# Designing a nanobody against flavin reductase

Target, flavin reductase from Actinomycetes: MAVSISSFTEAMSRVPAPVTVATTVTPDGRAWGFTASSFCSLSLRPPLILLCLAKEAESHLAFTRAGSFLINVLAAEHAPVALHFARRSHRKVATSGFVPCEKGLPGLPEATARVACSTHSVVAGGDHSIIVGLVESTYVSDRIPLSYCDRAFARPTPLGPDDAGPRKEHDDPHSQGTADLARRDRLRSR

Starting nanobody, numbered sequentially rather than by an antibody scheme: AVQLQASGGGFVQPGGSLRLSCAASGFISSLTAMGWFRQAPGKEREFVSAIFLRSGSTYYADSVKGRFTISRDNSKNTVYLQMNSLRAEDTATYYCAAFELGANLDGSKEYWGQGTQVTVSS

A model of the two together, with the target as the first chain:
């Protein structure tokens, strides 16, 4: 017997996830893109990644039949980009400010990373398809990546043993939208 | 189904201010974010601002940062966009949007109001 959908989604919302925009171009020249938090490293030899795309998404057929695609790992300042691509619109790539990048695919020049793939396989997974990509090239920057956790965008922050926040330490967790587990709010454990 | 009713548009001189409102009704318990997009004549619809309903976190397009402020009234499920220091390039139809952004970000649902016109001229 499977867990209820509400229990499942509540648990999954607590898991910190990357924020990416995947793009492709179909043979008719049309560009497609979608926002995804399911991006995952899969294999080193060969270098494979995966991401999941809902079967009911407008872009599903484009991506499941694509020969190649580009994954744009968003930086912390790119929450508006993520929201832009969460819409249902046939024009969202054209209005995104994305430009041709690896393999001529629409890309974000200021991304934290771009991962250019040829499609390795497509696997059914319930109401989603798992798209496996063979990584053919990458671009990496120093920009702080965007994360998604507790249904909010956040930026990862390195842990510091000496981060004793002096200002009465209820001070700076203001942008703590990342994860409740490591919240510094427990600093006043008494 | 979610219904969005936008209002508050109008005609204003450069440097002026307007306040847009968007009331959500229907099955709204699953909404995660509400916000505003705009579309100028001959241009594509572009992101303006959004607020996440649980956290209160706000996001703005670079072109409006420091001039526009998004806020909400929890008791009415109404979102507001305070637009200050308006410029001619802010002239557009402003659309309220609402999103069900799931635990993963693909497969979201979106809802749109019928835009309200903002004209900044003379």
């Amino acid at each position: 017997m499977a867990v209820s959908i509400s229990s499942f989604t509540e648990a999954m919302s607590r898991v910190p996830a990357p924020v990416t925009v995947a793009t492709t171009v179909t043979p008719d020249g049309r560009a497609w893109g979608f926002t995804a938090s399911s991006f995952c490293s899969l294999s080193l030899r060969p270098p494979l990644i995966l991401l999941c795309l809902a079967k009911e998404a407008e872009s599903h057929l484009a991506f499941t039949r694509a020969g190649s695609f580009l994954i744009n790992v968003l930086a912390a300042e790119h929450a508006p980009v993520a929201l832009h691509f969460a819409r249902r619109s046939h024009r969202k790539v054209a209005t995104s400010g994305f430009v041709p990048c690896e393999k001529g695919l629409p890309g974000l020049p200021e991304a934290t990373a771009r991962v250019a793939c040829s499609t390795h396989s497509v696997v059914a997974g319930g109401d989603h398809s798992i798209i496996v990509g063979l990584v053919e090239s990458t671009y990496v920057s120093d920009r702080i990546p965007l994360s998604y956790c507790d249904r909010a965008f956040a930026r990862p922050t390195p842990l510091g043993p000496d981060d004793a926040g002096p200002r009465k330490e209820h001070d700076d967790p203001h942008s703590q939208g990342t994860a409740d587990l490591a919240r510094r709010d427990r600093l006043r454990s008494r | 189904a979610v219904q969005l009713q936008a209002s508050g548009g109008g005609f204003v001189q450069p440097g002026g201010s307007l306040r847009l409102s968007c009331a959500a009704s229907g099955f709204i318990s699953s909404l995660t974010a509400m916000g505003w997009f705009r579309q100028a004549p001959g241009k594509e619809r572009e992101f303006v601002s959004a607020i996440f309903l649980r956290s209160g976190s706000t996001y703005y397009a670079d072109s409006v940062k420091g001039r526009f402020t998004i806020s909400r009234d929890n008791s009415k499920n109404t979102v507001y966009l305070q637009m200050n220091s308006l410029r001619a390039e802010d002239t557009a139809t402003y659309y309220c949007a609402a999103f069900e952004l799931g635990a993963n970000l693909d497969g979201s649902k979106e809802y749109w109001g019928q835009g309200t016109q903002v004209t900044v001229s003379s």

All structures and binding changes here are computational predictions, not measurements.

## 1. L105K

What happens when lysine replaces L105 in the binder's CDR3 loop?

Result: L105K is predicted to be deleterious, so the starting design remains the parent sequence, the best so far. Leucine lies against target V19, T35, S37 and Y148, with a backbone hydrogen bond to S37. Lysine exchanges these for contact with target H128, and binder G102 and D106 each lose a hydrogen bond. This largely nonpolar patch probably accommodates a positive charge poorly.

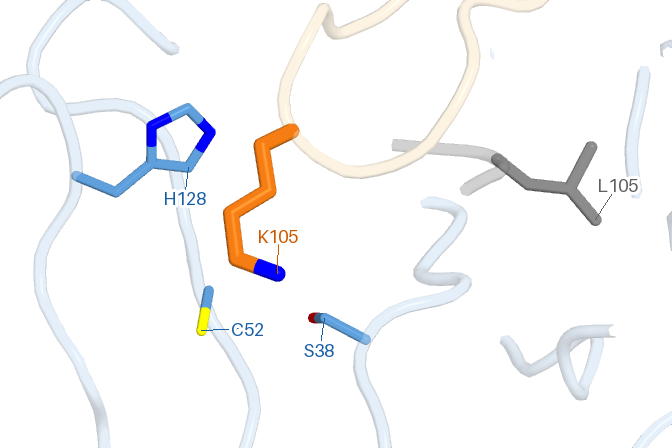
L105K near target S38, C52 and H128, with the old binder overlaid on the new pose (old side chain gray, new orange, target residues blue). Throughout, dashed lines are the polar contacts of just the one model drawn; a bond that most other predictions lack is treated as absent in the text.

## 2. E110D

Does shortening the acidic side chain at CDR3 position 110 matter?

Result: E110D is predicted to be beneficial and enters the parent sequence. Both acids rest against target R87 and hydrogen-bond to the R88 backbone, while binder A103 gains contact with target T9. Aspartate may fit more snugly, but its unchanged contacts do not explain the gain.

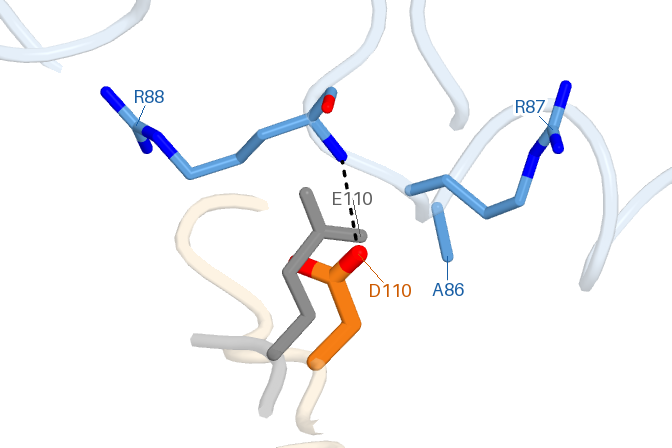
E110D beside target A86, R87 and R88.

## 3. A50R+S55T

How does a candidate with two larger CDR2 side chains fare?

Result: The pair is predicted to be deleterious and is dropped. R50 presses on target L83, which alanine only grazed, but brings a positive charge near target R87. Position 55 trades a faint contact with target A152 for one with F153. The binder shifts, losing packing from T32, F37 and E44. Charge repulsion is a plausible cause, though neither mutation is tested alone.

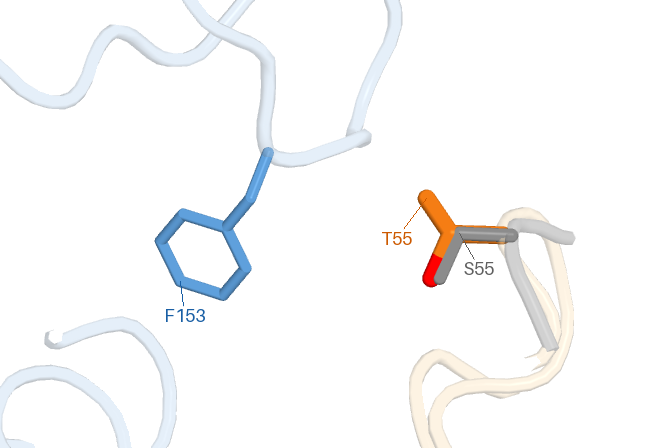
S55T near target F153, with the old binder overlaid on the new pose.

## 4. Y59V+L105A

What follows from trimming both Y59 in CDR2 and L105 in CDR3?

Result: The predicted effect is neutral, and the parent sequence stays. V59 keeps target A79 and P80 but no longer reaches F153. A105 retains the backbone bond to target S37 and contact with Y148, giving up V19 and T35. Leucine's full bulk seems dispensable, although new contacts from binder L101 and S108 may compensate.

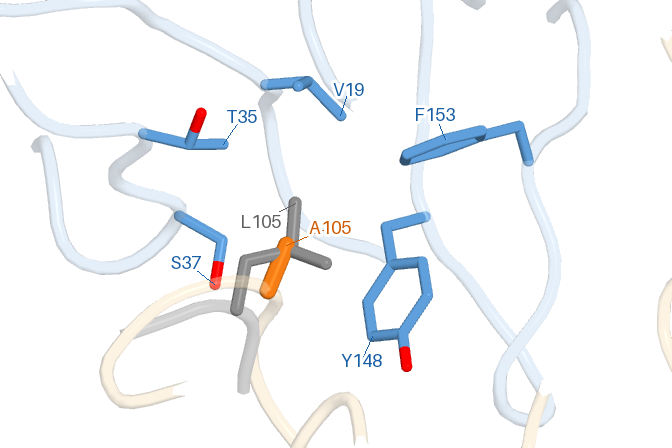
L105A among target V19, T35, S37, Y148 and F153.

## 5. L105Y

What does an aromatic ring do at binder position 105?

Result: L105Y is predicted to be neutral and is not kept. Tyrosine holds on to target T35 and Y148, leaves V19 and S37 for A82, A86 and F153, and hydrogen-bonds to the A82 and L83 backbones. As in candidate 4, binder D106 loses its bond to target H128. Position 105 appears to tolerate changes in size better than a positive charge.

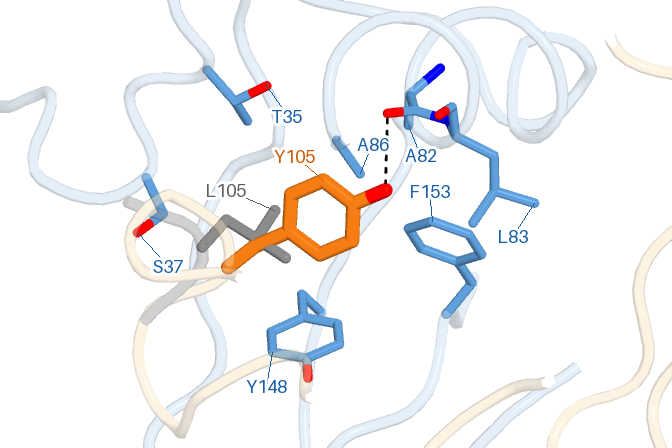
L105Y with target T35, S37, A82, L83, A86, Y148 and F153.

## 6. R54L+S108M

How do hydrophobic replacements at CDR2 position 54 and CDR3 position 108 perform?

Result: This candidate is predicted to be strongly deleterious and is discarded. Position 54 loses a marginal contact with target D150, while M108 settles against A86, which serine only brushed. Binder T32 loses its packing with target R151, and binder F99 with L83 and R87. These indirect losses may explain the cost, which cannot be assigned to either mutation.

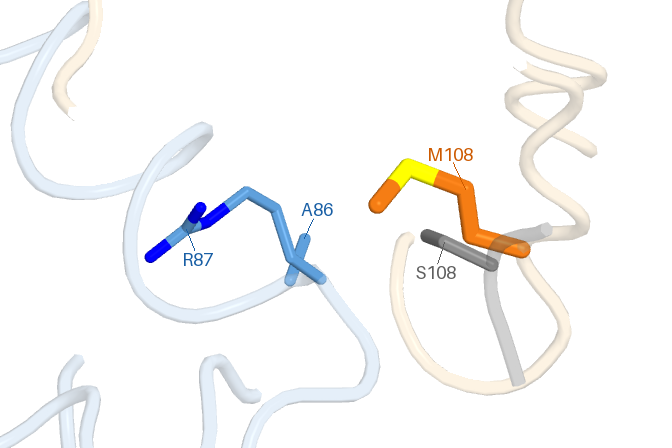
S108M beside target A86 and R87.

## 7. G107A

Does adding a methyl group at CDR3 position 107 change anything?

Result: Predicted to be beneficial, G107A joins E110D in the parent sequence. Neither residue touches the target consistently, but binder L101 gains packing with target L83 and Y148, while binder Y59 loses target F153. Alanine restricts the backbone more than glycine does, so it may help by shaping the loop.

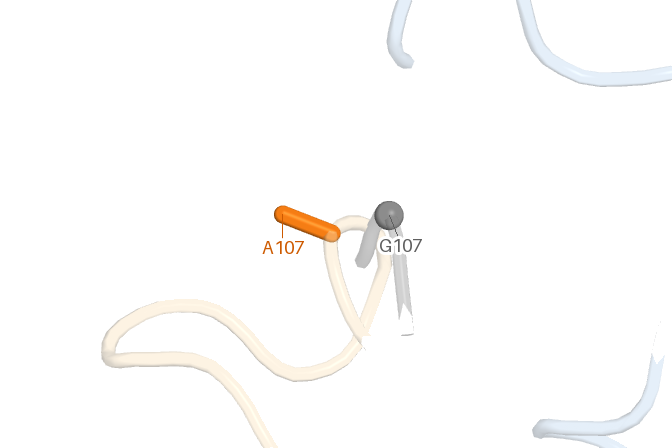
G107A, with no target residue near enough to draw.

## 8. L101I+D110Q

What if CDR3 takes a leucine isomer at 101 and an amide at 110?

Result: Together they are predicted to be strongly deleterious, and neither is kept. I101 preserves the backbone bond to target R151 but loses leucine's contacts with L83 and Y148. Q110 still bonds to the target R88 backbone, but its packing moves from R87 to R88. Binder F99 also releases target L83 and R87. Either mutation could be responsible.

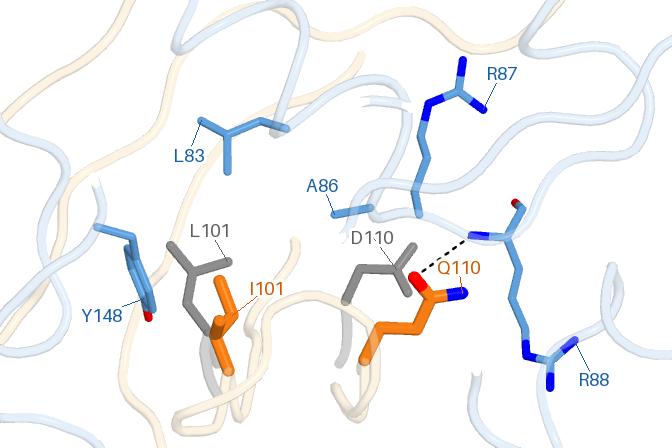
L101I+D110Q with target L83, A86, R87, R88 and Y148.

## 9. D106I

How does isoleucine compare with aspartate at CDR3 position 106?

Result: D106I is predicted to be strongly deleterious, so aspartate stays. D106 lies against target F34 and hydrogen-bonds to H128 and the A54 backbone, whereas isoleucine merely rests on H128. Since candidates 4 and 5 tolerate losing the H128 bond, the cost probably reflects losing this polar anchor as a whole.

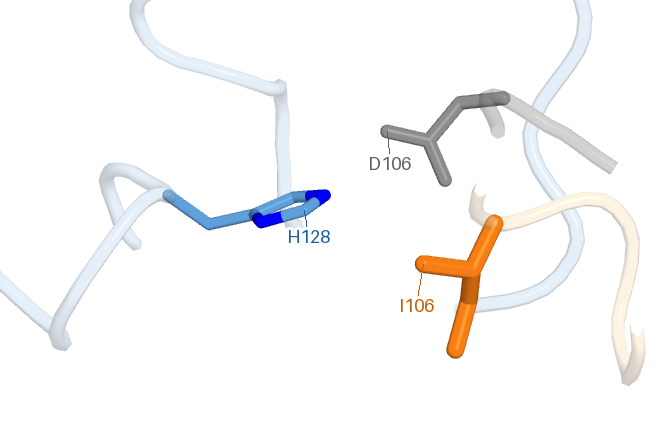
D106I near target H128, with the old binder overlaid on the new pose.

## 10. D110W

What is the effect of tryptophan at binder position 110?

Result: A strongly deleterious effect is predicted, leaving the parent sequence unchanged. Tryptophan contacts target A86 as well as R87, but lacks aspartate's bond to the R88 backbone. Binder F99 loses target R87, and binder L101 loses L83 and Y148, suggesting that the bulky ring disturbs the loop's fit.

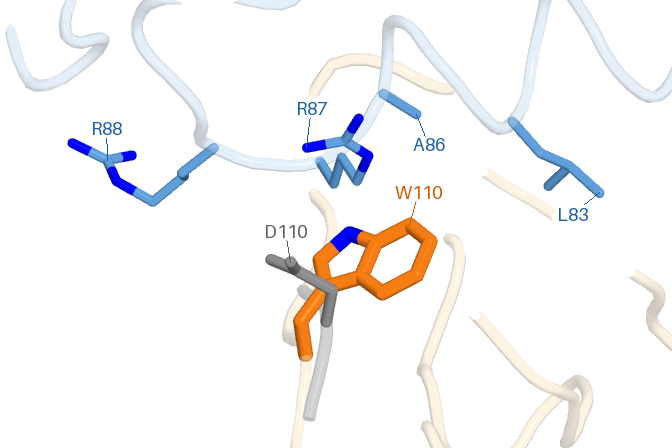
D110W beside target L83, A86, R87 and R88.

## 11. G102S+D110E

What happens if CDR3 gains a serine at 102 while 110 reverts to glutamate?

Result: The combination is predicted to be strongly deleterious and is set aside. S102 lacks glycine's backbone bond to target Y148, and neighbouring L101 loses its hold on target Y148 and R151. E110 makes the same contacts as aspartate. Candidate 2 suggests that the reversion contributes, but serine's share is unknown.

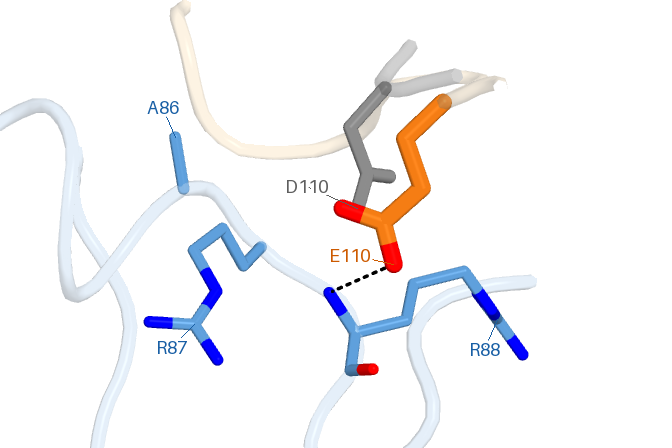
D110E beside target A86, R87 and R88.

## 12. S55G

Does removing the side chain at CDR2 position 55 matter?

Result: S55G is predicted to be neutral and is not adopted. Neither serine nor glycine makes a lasting target contact, so the hydroxyl seems to contribute little.

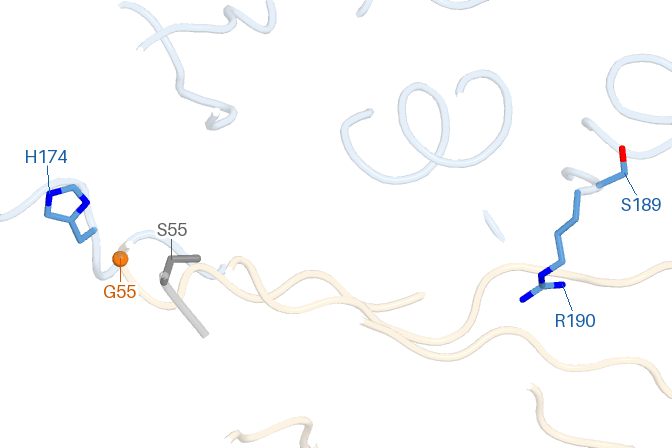
S55G with target H174, S189 and R190.

## 13. D110Q

How does the binder's D110Q mutation fare without L101I?

Result: Alone, it is predicted to be strongly deleterious, and D110 stays. Glutamine keeps the contact with target R87 and the bond to the R88 backbone, even adding packing on R88, so the contacts do not explain the drop. With glutamate and tryptophan also trailing aspartate, both short length and negative charge may matter beside these arginines.

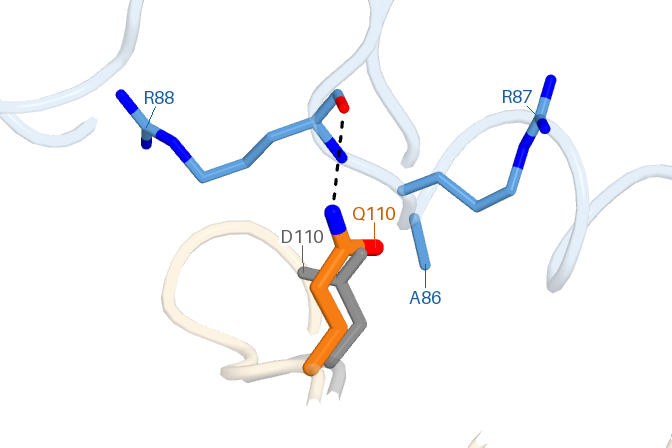
D110Q beside target A86, R87 and R88.

## 14. S55D+G102P

What comes of pairing an acid in CDR2 with a proline in CDR3?

Result: The pair is predicted to be beneficial, and both enter the parent sequence. Position 55, previously free, now grazes target A152. P102 only brushes target Y148 and R151, losing glycine's bond to Y148. However, binder L101 switches its backbone bond from R151 to Y148, and binder A103 gains one to target S37. Proline may stiffen the loop and aspartate may complement target R151, but their effects are not separated.

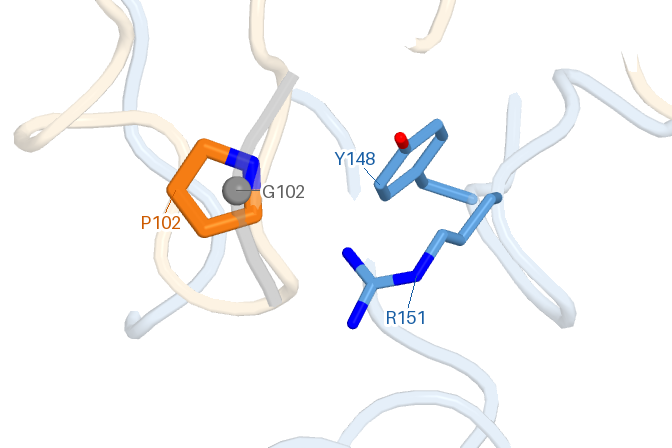
G102P near target Y148 and R151.

## 15. F52L+L101G

How does the binder respond to smaller residues at CDR2 position 52 and CDR3 position 101?

Result: This candidate is predicted to be deleterious and is not retained. F52 spans target L83, A152 and F153, whereas leucine reaches only F153. G101 gives up target L83 and the backbone bond to Y148, just skimming R151. Reduced hydrophobic cover over L83 may be the cause, with either mutation contributing.

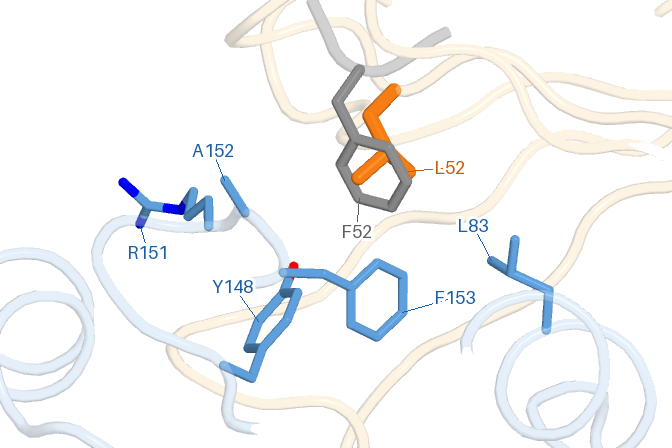
F52L with target L83, Y148, R151, A152 and F153.

## 16. D55P

What does proline do at CDR2 position 55?

Result: D55P is predicted to be deleterious, so the parent sequence keeps aspartate. D55 lightly touches target A152, and proline makes similarly faint contacts with D150, R151 and A152. These offer little explanation, though lost charge or a constrained backbone could matter.

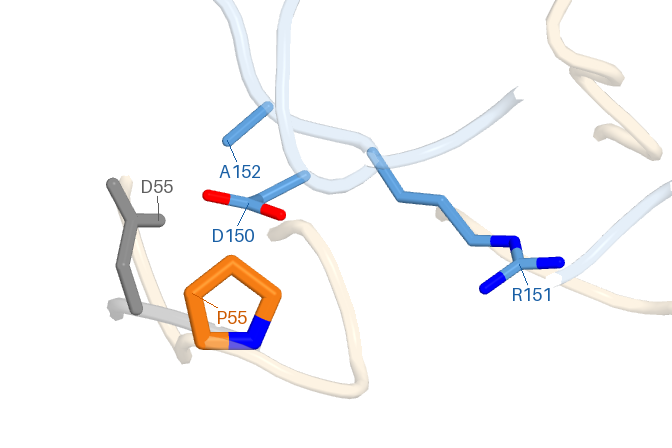
D55P near target D150, R151 and A152.

## What the predictions favor

The best design carries S55D+G102P+G107A+E110D. It is predicted to bind far better than the start, with a confidently modelled interface.

Final sequence: AVQLQASGGGFVQPGGSLRLSCAASGFISSLTAMGWFRQAPGKEREFVSAIFLRDGSTYYADSVKGRFTISRDNSKNTVYLQMNSLRAEDTATYYCAAFELPANLDASKDYWGQGTQVTVSS

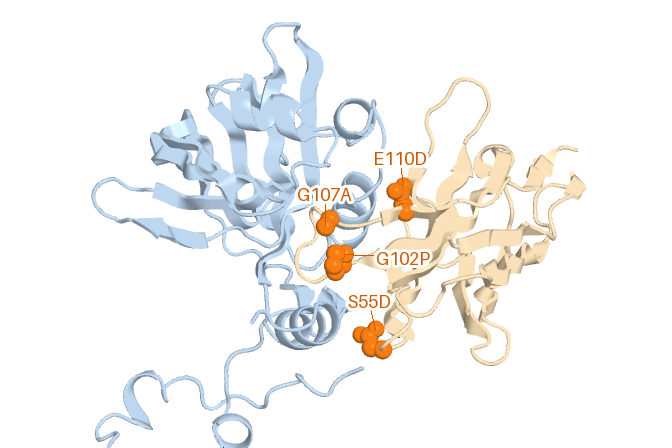
The final complex, with the target pale blue, the binder pale orange and side chains that differ from the start as orange spheres.

The predictions favor two aspartates in the binder's CDR3: D106, bonding to target A54 and H128, and D110, beside target R87 and R88. They also appear to favor large hydrophobic side chains at binder positions 52, 99 and 101, covering target L83, and an uncharged residue at 105 against target Y148. The framework contributes too, though untested by mutation: F37 and W112 meet target R87, F47 covers P80 and L83, and E44 forms a salt bridge with R91.

Residues with little direct contact also count: the predictions prefer alanine to glycine at binder position 107, and favor D55 and P102 as a pair. They argue against lysine at 105, isoleucine at 106, longer side chains at 110, proline at 55, and combinations that pull binder F99 off target L83 and R87.